Interviewer: Which surface of the target, small ribosomal subunit protein uS4, does this binder cover?

Designer: A largely helical face, with exposed nonpolar side chains bordered by basic and polar ones. The 68-residue minibinder lays two helices across it. Nothing here is assayed; all structures and binding effects are model predictions.

Interviewer: The target sequence is MGDPKRPKNQFKKPRRLWSSDQLMIDLQIVGTFGLRNKRELWKSQTELSRIRKQARTLLALPHEVRHGMETDLLSSLRRMGLVQESATLDDVLNLTIETLLERRLQSIVVRKGFAKTPWQARQAVVHGHITIHDRIVNIPGYLVKYDEEPEVSIRKNSSYKPPSLVTTKPTESPVEEVEEKPTLVK

The starting binder is GEEEKIAKLKKLFEIYEKYADYFERGYDRIYRETEDGEEYHERQEELDEEIMRFQRRMERTLKRIEAL

A model of the two together, with the target as the first chain:
């Protein structure tokens, strides 16, 4: 099958992206989780919105009708490690983007100590050094399920060496402009 | 003003994205080009330090913009 024609925008453009407070939060988030660009962040925000919409839709139904669907949604989110066993639909509405981003394989690799930075973790994943249940997963944004997390490990025959836990000495920071122009574009 | 803050933050986002691409390509280059295991580890540590310096510069810049 050929590729479908790509629309100009696959994601909804946020109408409120121009808030300085939101831009500051977004910049902090991308730096913390080692996201490559705004699109990666927006993709995660879109997924969170989808999940919250499911919860909102179920909350609008009568109790008699929603019980089975509510159980299915909450069970699915529990398997993803996003909510606790005692969670309700209200807890789903209160999910944060940080909770979702913590489930990325990239984030799990850093948390397990297999990489010092999210960027190193991203490289380790992309180059096939990370396995789940002894199978290579090379997608940094793969959302790791709760029962998969203990099985995340470095591939058995990999030459990858995780970082030492030796402290990185602070280096003298030169006074540099953050507004450095890109040299790759003319 | 709010408009000035937004303009500075949009520019900072562009800078972040270019550095993010630079760092990713840097790790890939080290992986491709470095044959010796000790040198490979050393070069990764150097790049990690560069990233940490960049992250601290980002934090300082964000605080400065917030104060506007």
């Amino acid at each position: 099958m050929g590729d479908p024609k790509r629309p100009k925008n696959q994601f909804k453009k946020p109408r409120r992206l121009w808030s300085s407070d939101q831009l500051m939060i977004d910049l902090q988030i991308v730096g913390t989780f080692g996201l490559r660009n705004k699109r990666e962040l927006w993709k995660s925000q879109t997924e969170l919105s989808r999940i919250r919409k499911q919860a909102r839709t179920l909350l609008a139904l009568p109790h008699e009708v929603r019980h089975g669907m509510e159980t299915d949604l909450l069970s699915s989110l529990r398997r993803m490690g996003l909510v606790q066993e005692s969670a309700t639909l209200d807890d789903v509405l209160n999910l944060t983007i940080e909770t979702l981003l913590e489930r990325r394989l990239q984030s799990i690799v850093v948390r397990k100590g297999f990489a010092k930075t999210p960027w190193q973790a991203r490289q380790a994943v992309v180059h096939g050094h990370i396995t789940i249940h002894d199978r290579i997963v090379n997608i940094p944004g793969y959302l790791v399920k709760y029962d998969e997390e203990p099985e995340v490990s470095i591939r058995k025959n990999s030459s990858y060496k995780p970082p030492s836990l030796v402290t990185t000495k602070p280096t003298e920071s030169p006074v540099e402009e953050v507004e450095e122009k890109p040299t790759l574009v003319k | 003003g709010e408009e000035e803050k937004i303009a500075k933050l949009k520019k900072l986002f562009e800078i972040y994205e270019k550095y993010a691409d630079y760092f990713e390509r840097g790790y890939d280059r080290i992986y491709r080009e470095t044959e010796d295991g000790e040198e490979y580890h050393e070069r990764q540590e150097e790049l990690d330090e560069e990233i940490m310096r960049f992250q601290r510069r980002m934090e300082r810049t964000l605080k400065r913009i917030e104060a506007l």

Does the binder mutant Tyr16Trp/Ile51Glu gain or lose predicted affinity?

Designer: It loses a great deal of predicted affinity. Tyr16, on the first helix, hydrogen-bonds to the backbone of target Val30 and Leu35; tryptophan keeps only the Leu35 bond. Glu51, on the second helix, adds hydrogen bonds to target Thr117 and Trp119, but the pose shifts. Either mutation could be responsible.

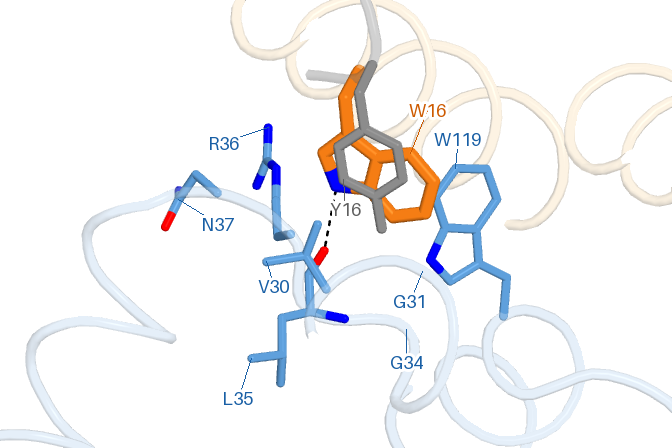
Tyr16Trp near target Val30, Leu35 and Trp119, with the old side chain gray, the new one orange and target residues blue. Throughout, dashed lines are the polar contacts of just the one model drawn; some don't hold up in repeat predictions, and the text doesn't count them.

Interviewer: How does Glu2Met/Asp28Tyr/Tyr31Leu compare with the starting design?

Designer: It probably underperforms badly. At opposite ends of the first helix, Glu2 gives up hydrogen bonds to target Ser20, and Asp28 its bond to target His127. Tyr28 and Leu31 merely rest against that histidine, so losing polar anchors may be the cost.

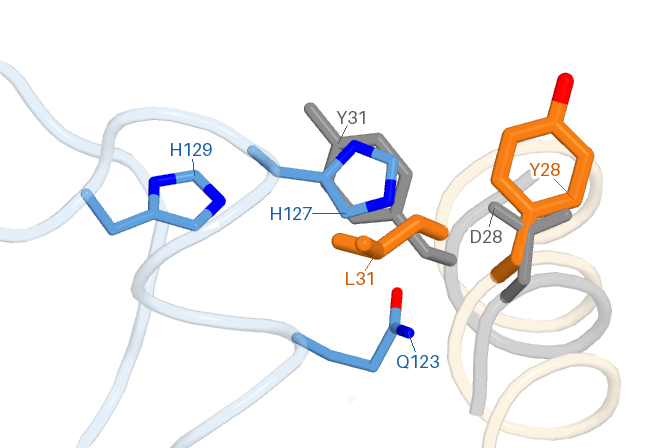
Asp28Tyr/Tyr31Leu beside target Gln123, His127 and His129.

Interviewer: What is your estimate for Glu17Leu/Asp48His?

Designer: Binding is roughly preserved, by this estimate. Leu17 loses glutamate's hydrogen bond to the target Lys38 backbone and only grazes the loop before it. His48 adds contact with target Lys116, perhaps compensating. The starting design stays.

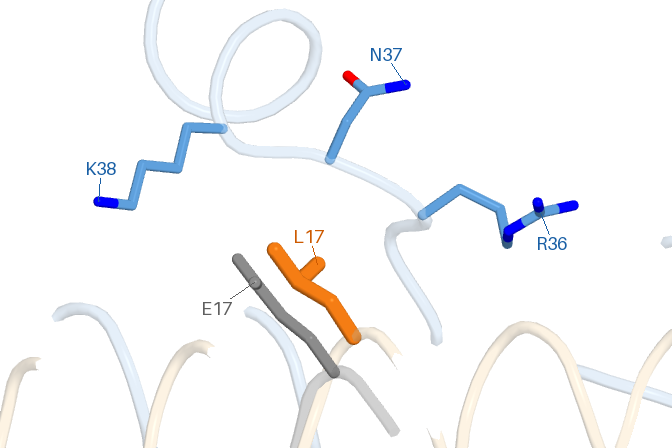
Glu17Leu beside target Arg36, Asn37 and Lys38.

Interviewer: Does Lys5Arg/Glu17Lys weaken or strengthen the modelled grip?

Designer: It weakens the predicted grip sharply, and no reliable placement emerges. Lys5 originally touches target Ser20, and arginine keeps its charge. Lys17 reverses a charge near target Arg36 and Lys38, so repulsion is plausible, though unproven.

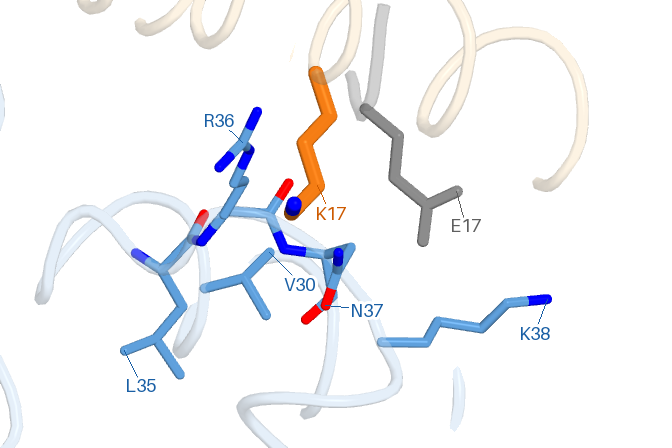
Glu17Lys, overlaid on the earlier design's pose, near target Arg36, Asn37 and Lys38.

Interviewer: Would Ile6Leu/Tyr16Trp be expected to raise or lower binding?

Designer: It is predicted to lower it considerably. Leu6 trades target Ser20 and Leu23 for Trp18 and Ser19. Trp16 again lacks the bond to target Val30, suggesting that tyrosine's hydroxyl matters.

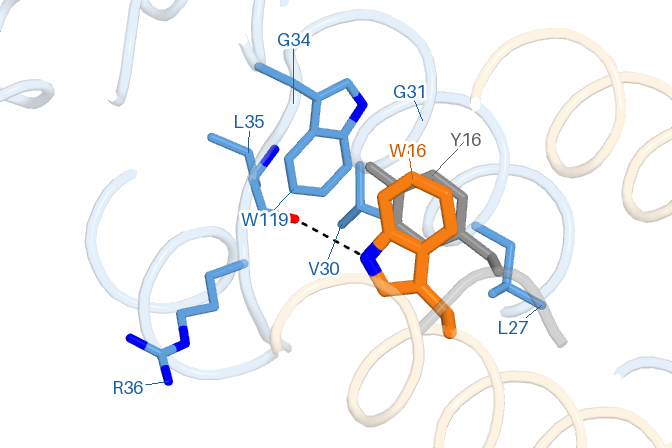
Tyr16Trp among target Leu27, Val30, Leu35 and Trp119.

Interviewer: Does Glu17Phe/His41Arg gain or lose computed affinity?

Designer: Neither; predicted affinity is about unchanged. Phe17 lies along target Arg36, Asn37 and Lys38, replacing a hydrogen bond with surface contact. Arg41 reaches target Lys161, where histidine only brushes nearby residues. Position 17 apparently tolerates uncharged side chains, but neither mutation is kept.

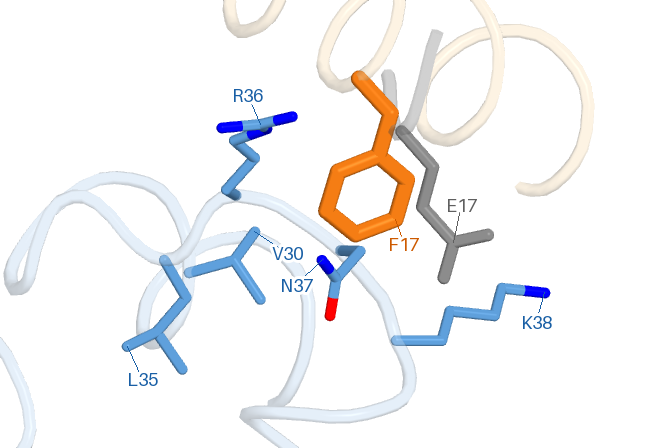
Glu17Phe alongside target Arg36, Asn37 and Lys38.

Interviewer: How does Leu9Met/Lys10Leu measure up?

Designer: It probably underperforms the starting design. Met9 meets the same target residues as leucine, including Leu23, Met24 and Leu27. Leu10 keeps target Trp18 and adds Leu23. These contacts don't explain the decline.

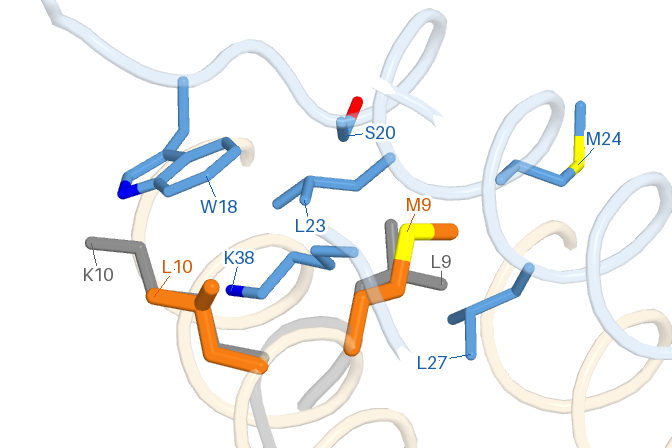
Leu9Met/Lys10Leu near target Trp18, Leu23, Met24 and Leu27.

Interviewer: Is Lys10Met/Tyr27Lys predicted to strengthen, weaken or preserve binding?

Designer: It weakens it greatly, by this estimate, leaving the binder's position uncertain. Lys10 originally touches target Trp18, while Tyr27 covers target Trp119, Gln120 and Gln123. A flexible, charged lysine may replace that ring poorly, though Met10 could contribute.

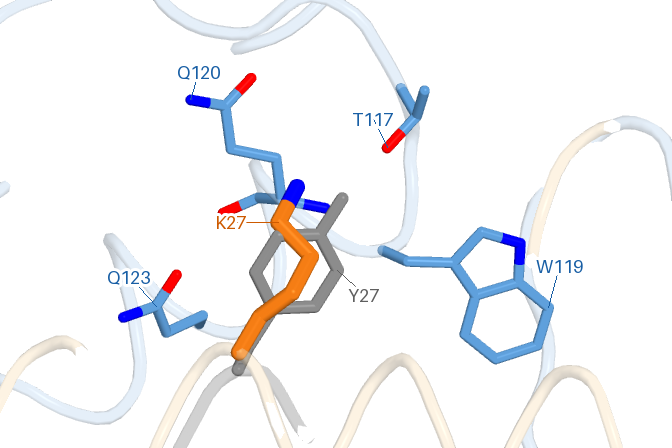
Tyr27Lys, overlaid on the earlier design's pose, near target Trp119, Gln120 and Gln123.

Interviewer: What does Gln44Asn/Asp48Asn do to the modelled grip?

Designer: It strengthens the predicted grip, making this the best design so far. Asp48 touches only target Thr117; asparagine also reaches Lys116 and hydrogen-bonds to Gln120. An amide can donate hydrogen bonds as well as accept them, which may help here. Position 44 stays marginal, but both mutations carry forward.

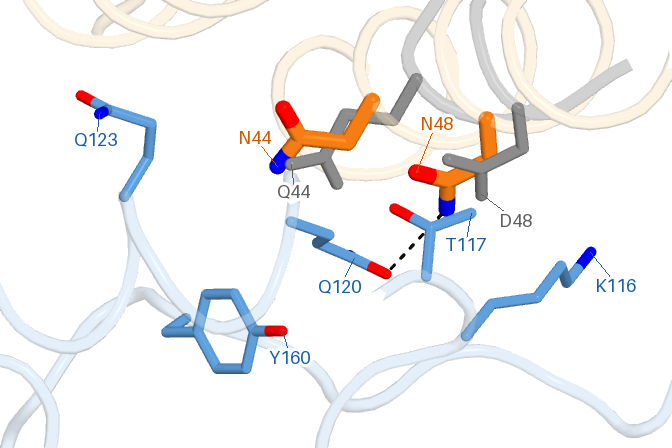
Gln44Asn/Asp48Asn near target Lys116, Thr117, Gln120 and Tyr160.

Interviewer: Against that design, would Lys8Glu/Ala20Ser/Glu24Asp be expected to raise or lower binding?

Designer: Raise it, the prediction says, and all three are kept. The binder's new Ser20 adds a hydrogen bond to target Trp119. Shortening Glu24 to aspartate exchanges a salt bridge with target Arg36 for one with Arg122, plus a hydrogen bond to Gln123. Short polar groups seem to fit here. Position 8 has no lasting contact either way, and no mutation's share is isolated.

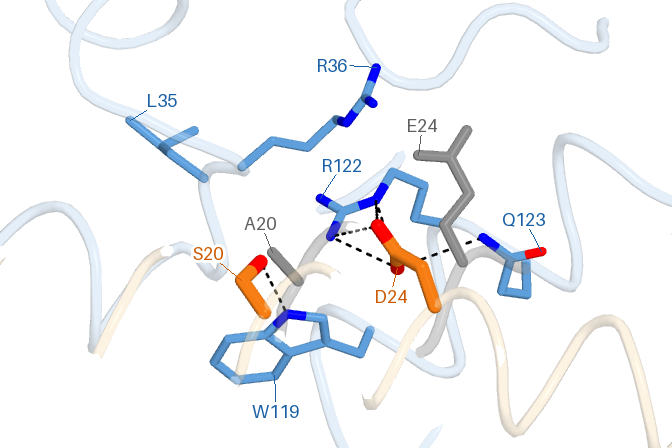
Ala20Ser/Glu24Asp among target Arg36, Trp119, Arg122 and Gln123.

Interviewer: Does Tyr16Trp/Glu59Phe gain or lose predicted affinity?

Designer: It loses heavily in the prediction. Phe59 finds new contact with target Gln28 and Gly31, yet Trp16 again misses the Val30 bond. Three different companion mutations with the same outcome make tryptophan the likely cause.

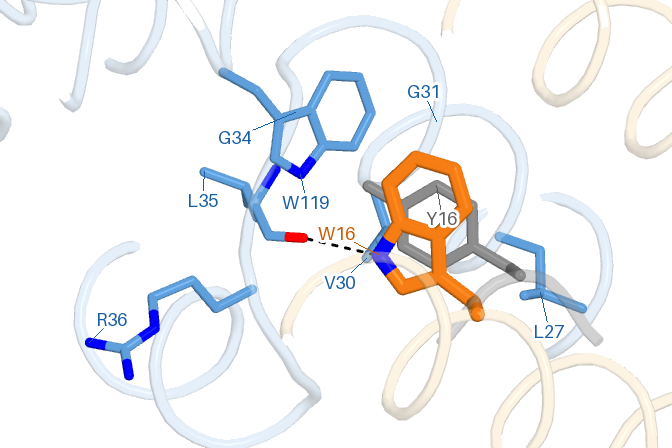
Tyr16Trp near target Val30, Gly31, Leu35 and Trp119.

Interviewer: How does Lys5Arg/Ile51Ala compare with the best design so far?

Designer: It probably outperforms it, and both mutations carry forward. Arg5 turns a simple contact with target Ser20 into a hydrogen bond. Ala51 still touches target Thr117 and Trp119, and binder Phe54 now reaches that tryptophan, perhaps because alanine leaves room. This also points to Lys17 as the trouble in Lys5Arg/Glu17Lys.

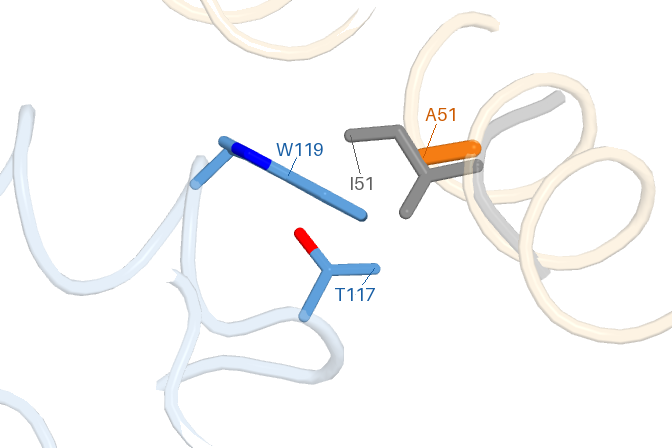
Ile51Ala beside target Thr117 and Trp119, with the earlier binder overlaid on the mutant's pose.

Interviewer: What is your estimate for Phe13Trp/Asp21Glu?

Designer: It weakens binding, by this estimate. Trp13 keeps most of phenylalanine's neighbors and hydrogen-bonds to the target Leu23 backbone, but binder Leu9 loses target Leu27. The larger ring may disturb the surrounding fit. Position 21 has no stable contact before or after.

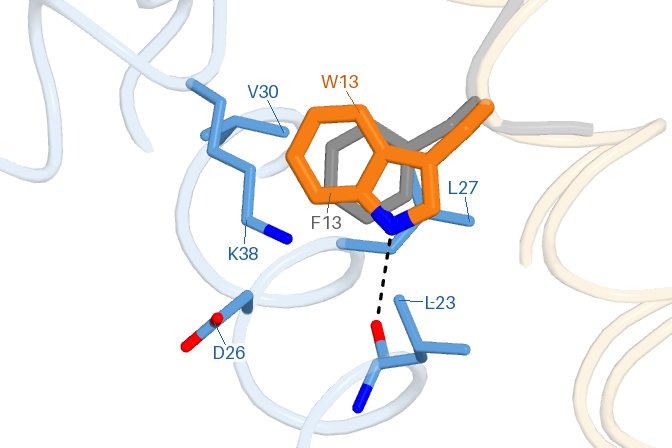
Phe13Trp among target Leu23, Asp26, Leu27, Val30 and Lys38.

Interviewer: Does Glu2Asn/Arg5Lys/Glu17Lys tighten or loosen the modelled grip?

Designer: It loosens the predicted grip drastically, with no trustworthy bound arrangement. The mutations replace both side chains that hydrogen-bond to target Ser20 and again put lysine by the target's basic loop. Repulsion fits, but the effects can't be separated.

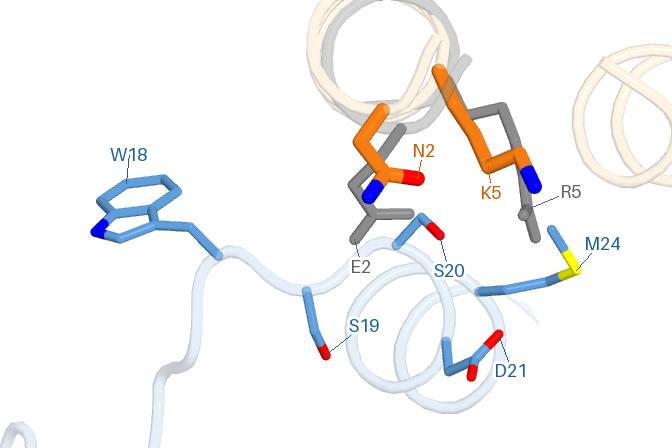
Glu2Asn/Arg5Lys, overlaid on the earlier design's pose, near target Ser19, Ser20 and Asp21.

Interviewer: Would Asp24Tyr/Gln55Phe be expected to raise or lower binding?

Designer: Lower it, going by the prediction. Tyr24 only leans on target Gln123, surrendering the hydrogen bond there and the Arg122 salt bridge. Phe55 touches target Gly31 instead of Trp119. The added rings apparently don't repay those losses.

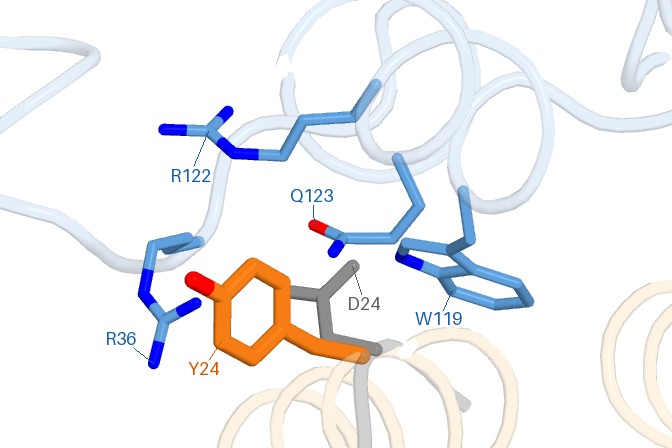
Asp24Tyr near target Trp119, Arg122 and Gln123.

Interviewer: Which design comes out best overall?

Designer: The one carrying Lys5Arg/Lys8Glu/Ala20Ser/Glu24Asp/Gln44Asn/Asp48Asn/Ile51Ala, predicted to bind far better than the start, with a confidently modelled interface. Its sequence is GEEERIAELKKLFEIYEKYSDYFDRGYDRIYRETEDGEEYHERNEELNEEAMRFQRRMERTLKRIEAL

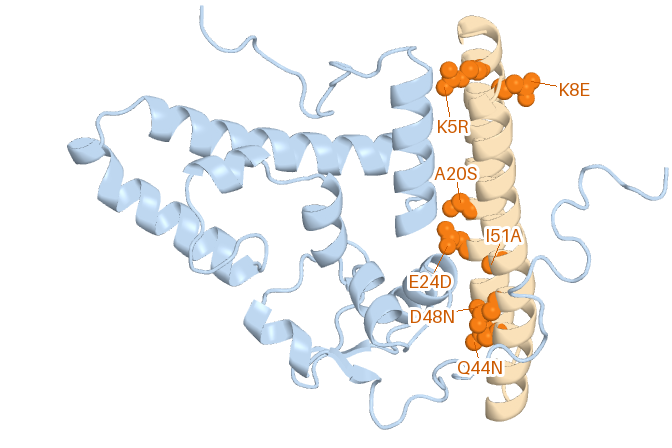
The final complex, with the target pale blue, the binder pale orange and side chains that differ from the start as orange spheres.

Interviewer: What does this target want from a binder?

Designer: The predictions favor a nonpolar core, with binder Ile6, Leu9, Leu12 and Phe13 over the target's Leu23 and Leu27 patch, and Tyr16 bonding to the target backbone. Around target Trp119, they favor the binder's aromatic Phe23, Tyr27 and Phe54 alongside small Ser20 and Ala51.

Polar binder residues secure the edges: Glu2 and Arg5 at target Ser20, Asp24 at target Arg122 and Gln123, Asp28 at target His127, and Asn48 at target Gln120.

The predictions argue most consistently against tryptophan at binder position 16 and lysine at 17. More tentatively, since every mutation has companions, they discourage enlarging Phe13, removing the Tyr27 ring, or trading polar anchors for hydrophobic bulk.